# A nanobody against a short-chain alcohol dehydrogenase

## The starting design

The target is a short-chain alcohol dehydrogenase from the IRL clade, possibly just one domain of it.

Target sequence: MAEAPSANTTLRLAGKIAIVTGGASGIGEATAHVFANEGVRKVVIADIQDELGNQVAMSIGNERCAFIHCDVANEDEVQNLIQTTVNTYGQKLKGSSL

Starting nanobody: QVQLQESGGGLVQAGGSLRLSCAASGTIDIIYYAGWYRQAPGKERELVAGIYSGGSTKYADSVKGRFTISRDNAKNTVYLQMNSLKPEDTAVYYCAVRELDRDTGQTSGLYWGQGTQVTVSS

Modelled complex:
Amino acid sequence: MAEAPSANTTLRLAGKIAIVTGGASGIGEATAHVFANEGVRKVVIADIQDELGNQVAMSIGNERCAFIHCDVANEDEVQNLIQTTVNTYGQKLKGSSL
Amino acid sequence: QVQLQESGGGLVQAGGSLRLSCAASGTIDIIYYAGWYRQAPGKERELVAGIYSGGSTKYADSVKGRFTISRDNAKNTVYLQMNSLKPEDTAVYYCAVRELDRDTGQTSGLYWGQGTQVTVSS
Repeated sequence: MAEAPSANTTLRLAGKIAIVTGGASGIGEATAHVFANEGVRKVVIADIQDELGNQVAMSIGNERCAFIHCDVANEDEVQNLIQTTVNTYGQKLKGSSL
Repeated sequence: QVQLQESGGGLVQAGGSLRLSCAASGTIDIIYYAGWYRQAPGKERELVAGIYSGGSTKYADSVKGRFTISRDNAKNTVYLQMNSLKPEDTAVYYCAVRELDRDTGQTSGLYWGQGTQVTVSS
């Protein structure tokens, strides 16, 4: 299981998915762009700012980036984020690589 | 385009029980988060209970042990069982839902219902 994220941290799941906390603005937004440009198969930005987060995901491109609402101070929300990310993208990404 | 319809509110004596329902319809995919919020006159809307797609729940301290949130995924419906009701529970109760788009893996903002009145008489 990945470590619980802090407010501006990145989690990588199996090397194919990067989760960027605080990714709706500032350093987190810039980090999300960098990972997308480095060719990580999917970047997930996790933030409480729904409008900004969706805008960032759209600007990077929804085929490579998605926004998931998450209050990272809440351990249950972080667990749900990770589980949702693995369930949503692990199947799609692994299906194409099998 | 999610629509939420609350039901089950009404007038009840202190110590009584009510069960609120929130049916989600329209072009809904997956309920990522659902919550019940309440607003009494002159106060700000506050969280009462929430449930995440993974099944974990959260509760306001003032309702812990008395209220239980649950969901029926087959019906896209969220429930709030309210027991041991007190006059201070009197408020308009609102359902809120955050959707997960299965295709993009993105969450939506909160969709809100219109509210249902709960009145607890002493």

Numbering is sequential along each chain, not by an antibody scheme. All structures and binding outcomes here are predictions from modeled interfaces, not measurements.

The nanobody's CDR2 lies against a target helix, with Y52, S53 and G54 hydrogen-bonding around target E77 and N80. CDR3 follows the target strand from A66 to H69, and its R98 reaches target D50. Y32 of CDR1 sits between helix and strand. Each mutant is compared with the template, the best design so far, and all replacements are in the nanobody.

## R98Q+T107Y

R98 forms a salt bridge with target D50 and hydrogen-bonds to H69. T107 pairs backbones with target F67 and packs against I68. Predicted binding is greatly reduced, and the template stays. No reliable pose emerges; lost charge, added bulk or both could be responsible.

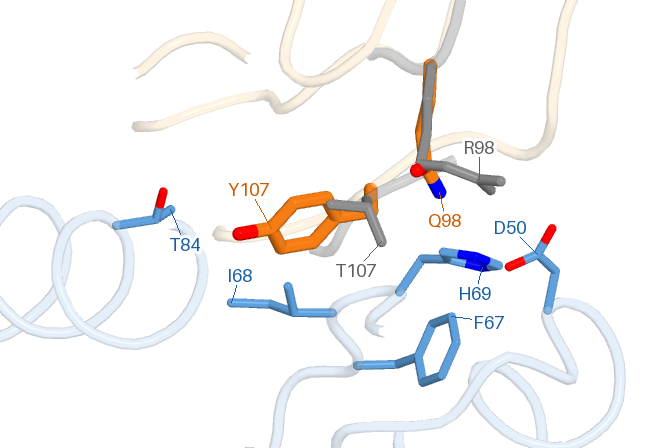
R98Q+T107Y laid onto the template's pose near target D50 and F67–H69, with old side chains gray, new ones orange and target residues blue. Only one of the repeated predictions is pictured each time, with dashes for its possible hydrogen bonds; some don't hold up in repeat predictions, and the text doesn't count them.

## G105Y

G105 only grazes the target's strand and helix end. The replacement is predicted to be tolerated, but is not kept. Tyrosine packs among target V44, I68, T88 and Y89 and hydrogen-bonds to T85. Nanobody L100, T104 and Q106 lose contacts, perhaps cancelling the gain.

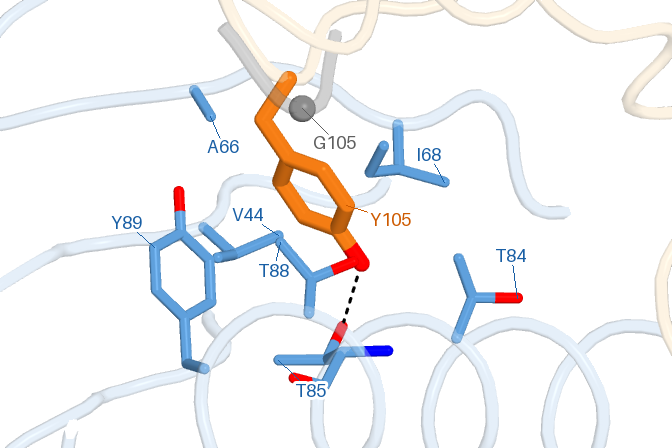
G105Y among target V44, I68, T85, T88 and Y89.

## T107W

T107 lies along the target strand, hydrogen-bonding to the backbone of F67 and H69. This replacement is predicted to be severely damaging and is discarded. The model finds no dependable pose, suggesting that a large, rigid ring cannot fit where the backbones approach closely.

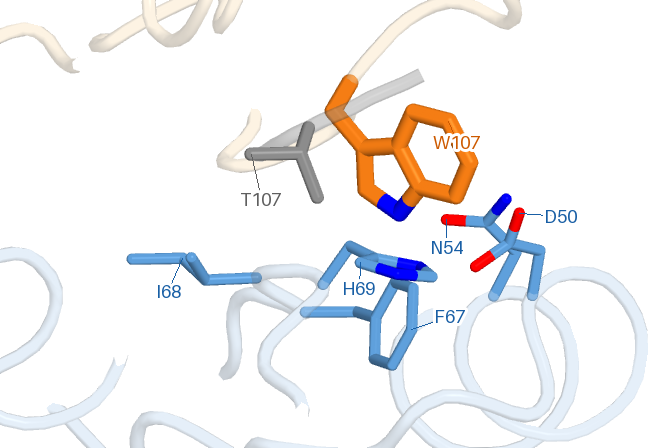
T107W beside target F67, I68 and H69.

## R98H

R98 engages both D50 and H69 on the target. Predicted binding is reduced, so arginine stays. Histidine still packs against target H69, but the salt bridge and the hydrogen bond vanish, probably because it is shorter and mostly uncharged.

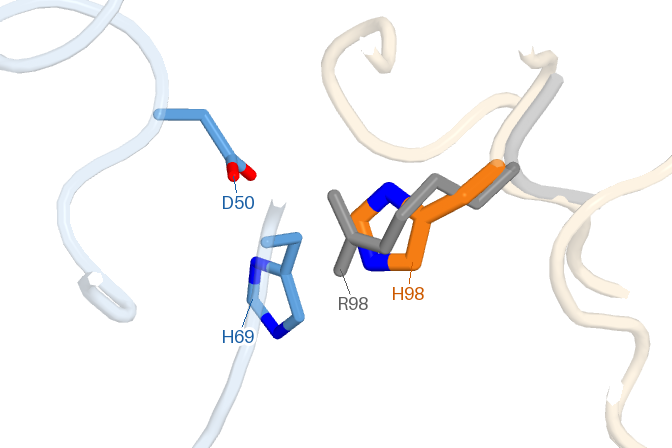
R98H with target D50 and H69.

## Y52K+S53H+T107Y

Y52 hydrogen-bonds to target E77, S53 to target N80, and T107 to the strand. Predicted binding falls sharply, and nothing is retained. With no trustworthy pose, the cause is uncertain, though another aromatic at 107 is a natural suspect.

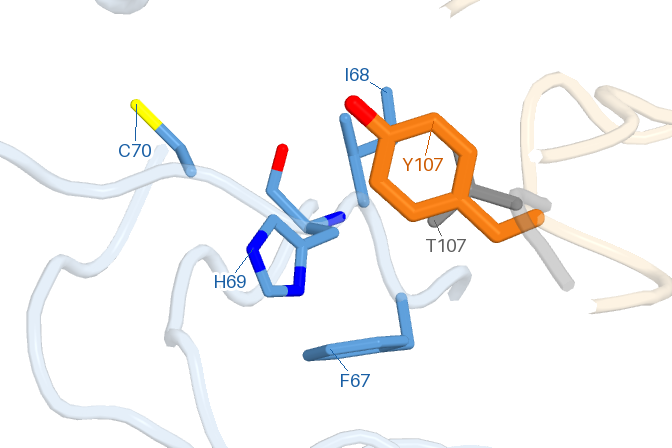
T107Y laid onto the template's pose beside target F67–C70.

## G54S+T104G+Q106F

G54 and T104 use their backbones to hydrogen-bond to target N80 and Y89, respectively, while Q106 contacts target A66 and F67. Predicted binding is essentially unchanged, as is the template. Serine adds a hydrogen bond to target N80 and phenylalanine packs on target N54 and F67, but the bond to Y89 goes. Gains and losses may balance.

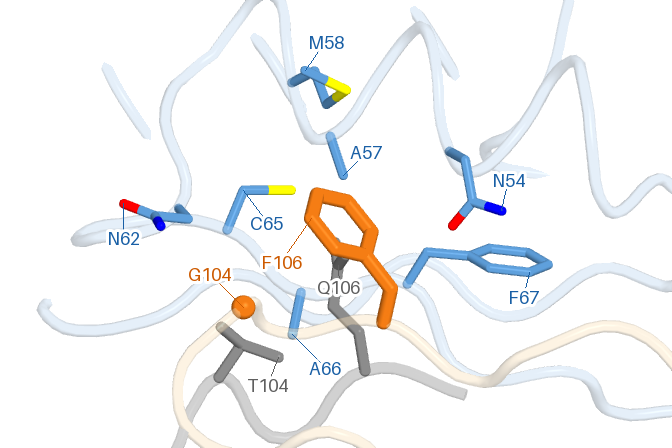
Q106F and T104G near target N54, N62 and F67.

## G54A+R98L

G54 meets target N80 through its backbone, and R98 pairs with target D50. Together the replacements are predicted to be very damaging, and both are dropped. No convincing pose results. Since serine is accommodated at 54, the lost arginine is the likelier cause.

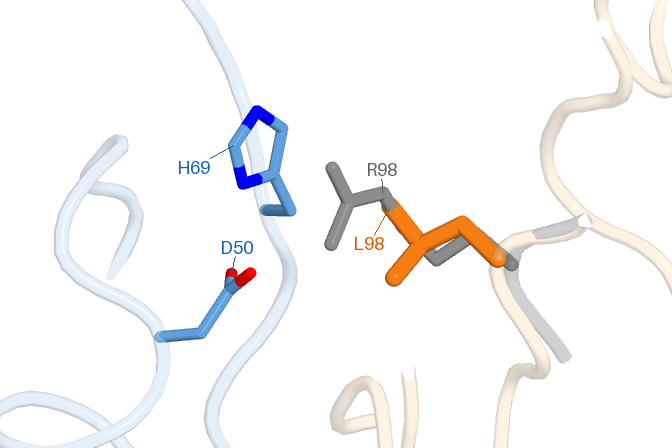
R98L laid onto the template's pose near target D50 and H69.

## R98S+T104S

R98 supplies the charge opposite target D50, and the T104 backbone bonds to target Y89. Predicted binding is much reduced, leaving the template in place. The pose is again unresolved. Suspicion falls on position 98, because even glycine at 104 appears in a tolerated mutant.

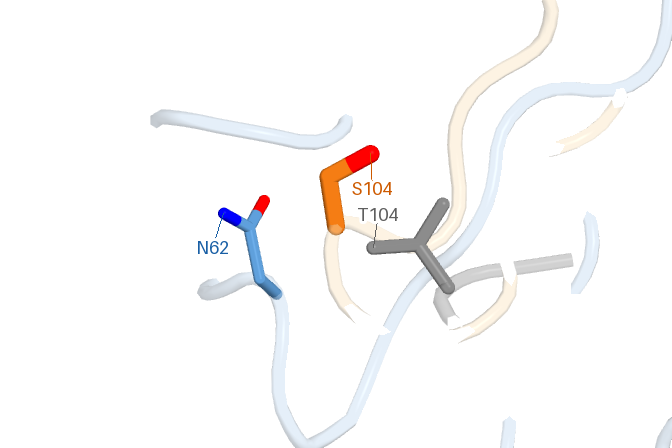
T104S near target N62.

## I30L+T107M

I30 has no lasting target contact, whereas T107 bonds to the strand and packs against target I68. The pair is predicted to be advantageous and becomes the template. Methionine lies across target F67, I68 and H69, with its backbone bonding to target N54; leucine merely brushes target T84. A flexible chain may fit where rings do not, although neither replacement is tested alone.

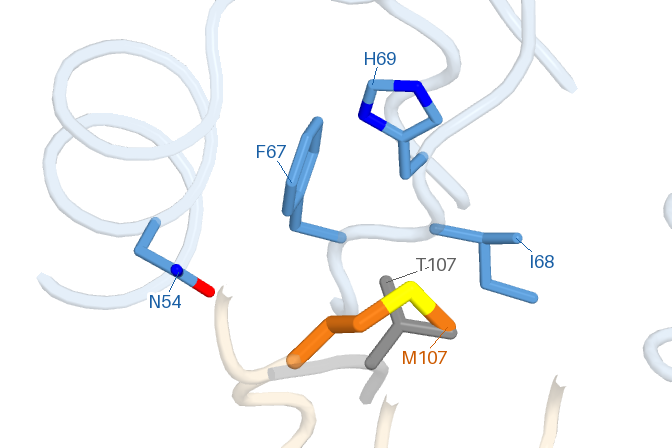
T107M with target N54 and F67–H69.

## G54T

G54 offers target N80 only a backbone hydrogen bond. Predicted binding improves, and T54 joins the template. Threonine hydrogen-bonds to target N80 and packs against N80 and Q83. Its small, branched side chain plausibly covers helix surface that glycine leaves open, outweighing contacts lost by nanobody Y32 and Y52.

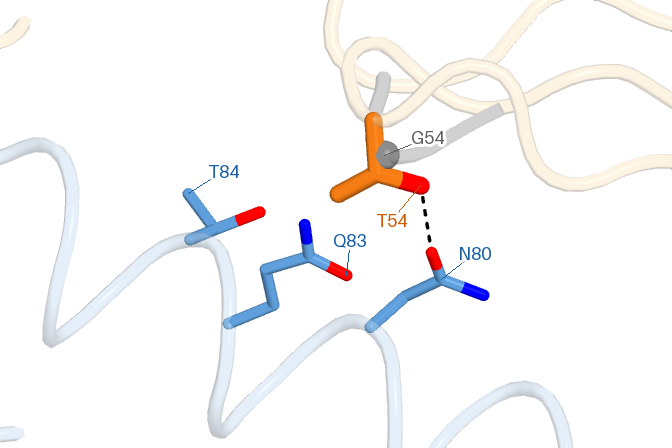
G54T against target N80, Q83 and T84.

## Q106S+M107T+G109R

In this template Q106 packs and hydrogen-bonds at target N54, M107 covers the strand, and G109 hardly reaches target D50. The combination is predicted to be tolerated, without displacing the template. S106 and T107 both hydrogen-bond to the target strand's backbone, perhaps offsetting the lost methionine packing. R109 forms no salt bridge with target D50.

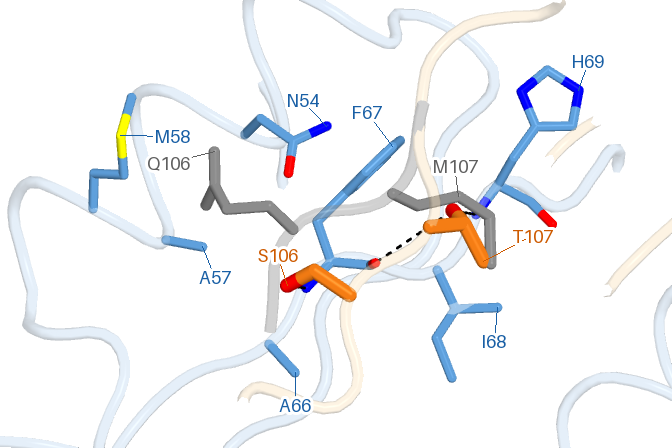
M107T and Q106S along target N54 and A66–H69.

## Y32R+S53G+G109H

Y32 packs against target I68 and T84, while S53 and G109 make only glancing contact. Predicted binding drops steeply, and the mutant is set aside. No pose is reliable. Putting a charge in place of a ring beside hydrophobic target I68 may be costly, but that replacement is not isolated.

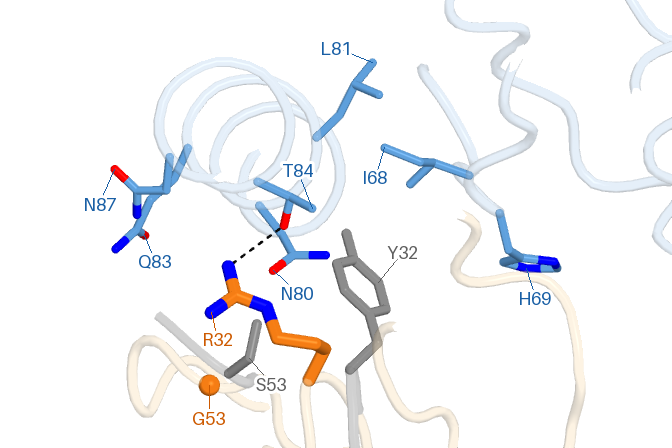
Y32R and S53G near target I68, N80 and T84.

## Q106S

Q106 rests on target N54 and hydrogen-bonds to its backbone. Alone, the replacement is predicted to be damaging and is not adopted. Serine scarcely reaches target N54. With methionine at 107, it also lacks the strand bond it makes next to threonine, so its value seems to depend on its neighbor.

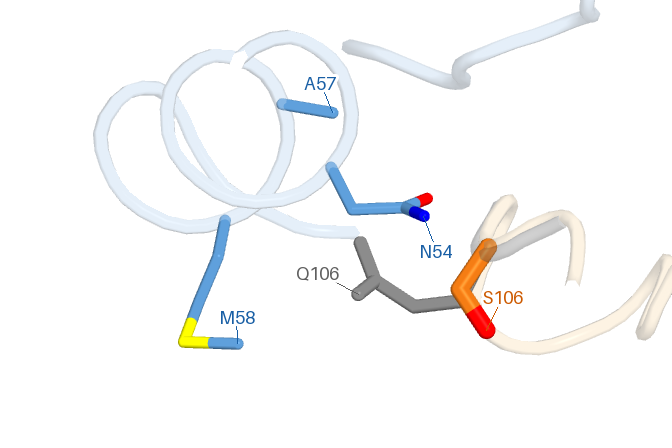
Q106S near target N54, A57 and M58.

## E99A+Q106S+M107T

E99 has no steady partner on the target; Q106 contacts target N54, and M107 spans F67 to H69. Predicted binding is improved, and all three replacements enter the template. S106 and T107 hydrogen-bond along the strand, and nanobody Y32 gains bonds to target H69 and N80.

A99 makes no steady contact either. The same serine–threonine pair gives no predicted gain alongside E99 and R109, so an indirect effect of position 99 or 109 is plausible, but the contacts do not settle it.

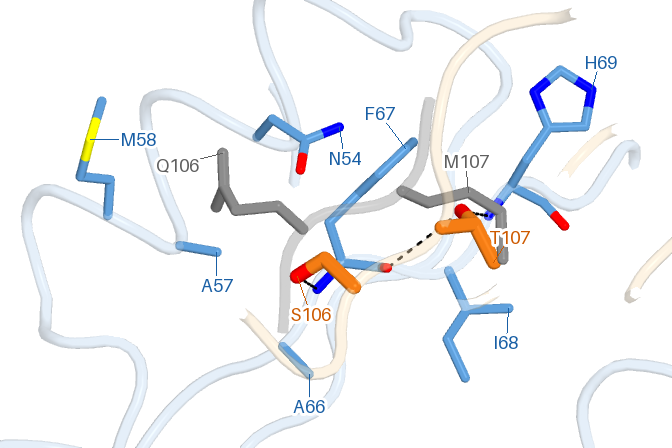
M107T and Q106S beside target N54, F67, I68 and H69.

## T54S+S106F+T107V

T54 packs against target Q79, N80 and Q83, while S106 and T107 hydrogen-bond to the strand. This set is predicted to be damaging, and the template holds. Phenylalanine packs broadly, including on target A57 and M58, and valine preserves backbone pairing. However, the hydroxyls at 106 and 107 and the packing on target Q83 are gone, and any of these losses could matter.

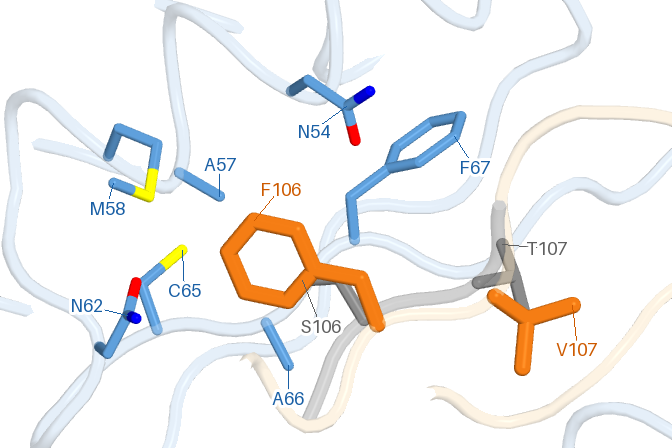
S106F and T107V near target N54, A57, M58 and F67.

## S53T

S53 hydrogen-bonds to target N80 and T84. Predicted binding is about the same, so serine remains. Threonine keeps those bonds and adds a backbone bond to target Q83, suggesting that either small hydroxyl residue serves.

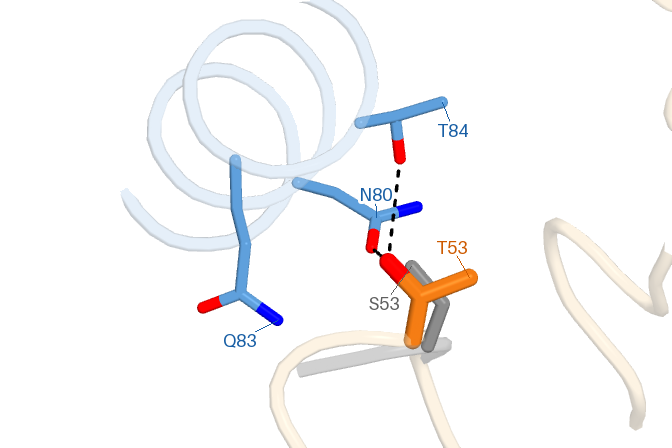
S53T with target N80, Q83 and T84.

## L100F+S108E+G109V

L100 packs on target T88; S108 and G109 lie at the edge of contact with target D50. The replacements are predicted to be highly damaging and are not carried forward. F100 moves to target I68, and E108 pairs backbones with target F67, as T107 does in the template. This suggests an unfavorable slip of CDR3 along the strand.

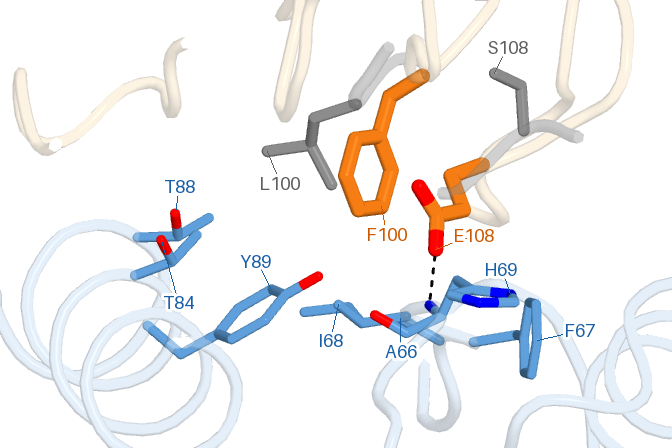
L100F and S108E near target F67–H69 and T88.

## S53T+T104I

S53 bonds to target N80 and T84, and T104 packs against target N62. Predicted binding declines, so neither replacement is kept. I104 makes a backbone bond to target N62, but nanobody S106 loses its strand bond and Y32 loses helix contacts. Because S53T alone is tolerated, isoleucine is the probable cause.

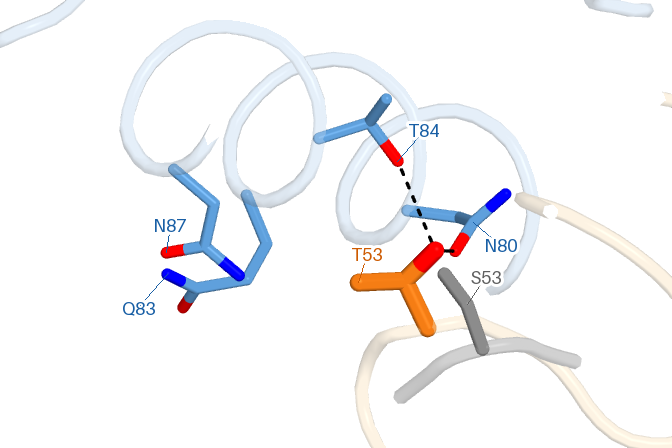
S53T beside target N80, Q83, T84 and N87.

## The final design

The best design is the template made by E99A+Q106S+M107T. Relative to the start it carries I30L+G54T+E99A+Q106S, with threonine restored at 107. Its predicted binding is greatly improved, and its interface is modeled with confidence.

Final nanobody: QVQLQESGGGLVQAGGSLRLSCAASGTIDLIYYAGWYRQAPGKERELVAGIYSTGSTKYADSVKGRFTISRDNAKNTVYLQMNSLKPEDTAVYYCAVRALDRDTGSTSGLYWGQGTQVTVSS

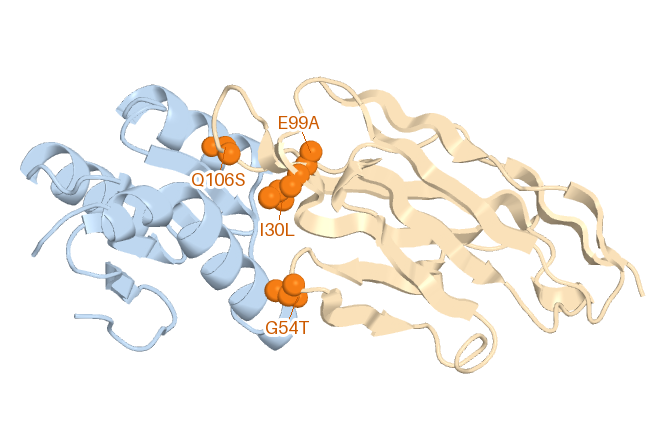
The final complex, with the target pale blue, the nanobody pale orange and side chains that differ from the start as orange spheres.

## What this target wants

The predictions favor arginine at nanobody position 98, engaging target D50 and H69. Along the target's F67–H69 strand they favor backbone pairing supported by small hydroxyl residues, S106 with T107; glutamine with methionine is a workable alternative.

Against the helix around target N80, they favor serine or threonine at nanobody position 53 and threonine at 54. The best design also keeps Y52 on this helix and Y32 bridging helix and strand.

The predictions argue against replacing R98, placing large aromatics at 107, shortening Q106 to serine beside M107, and probably isoleucine at 104. Extra packing is not enough by itself: large rings at 105 or 106 touch more of the target, yet no mutant carrying one improves predicted binding.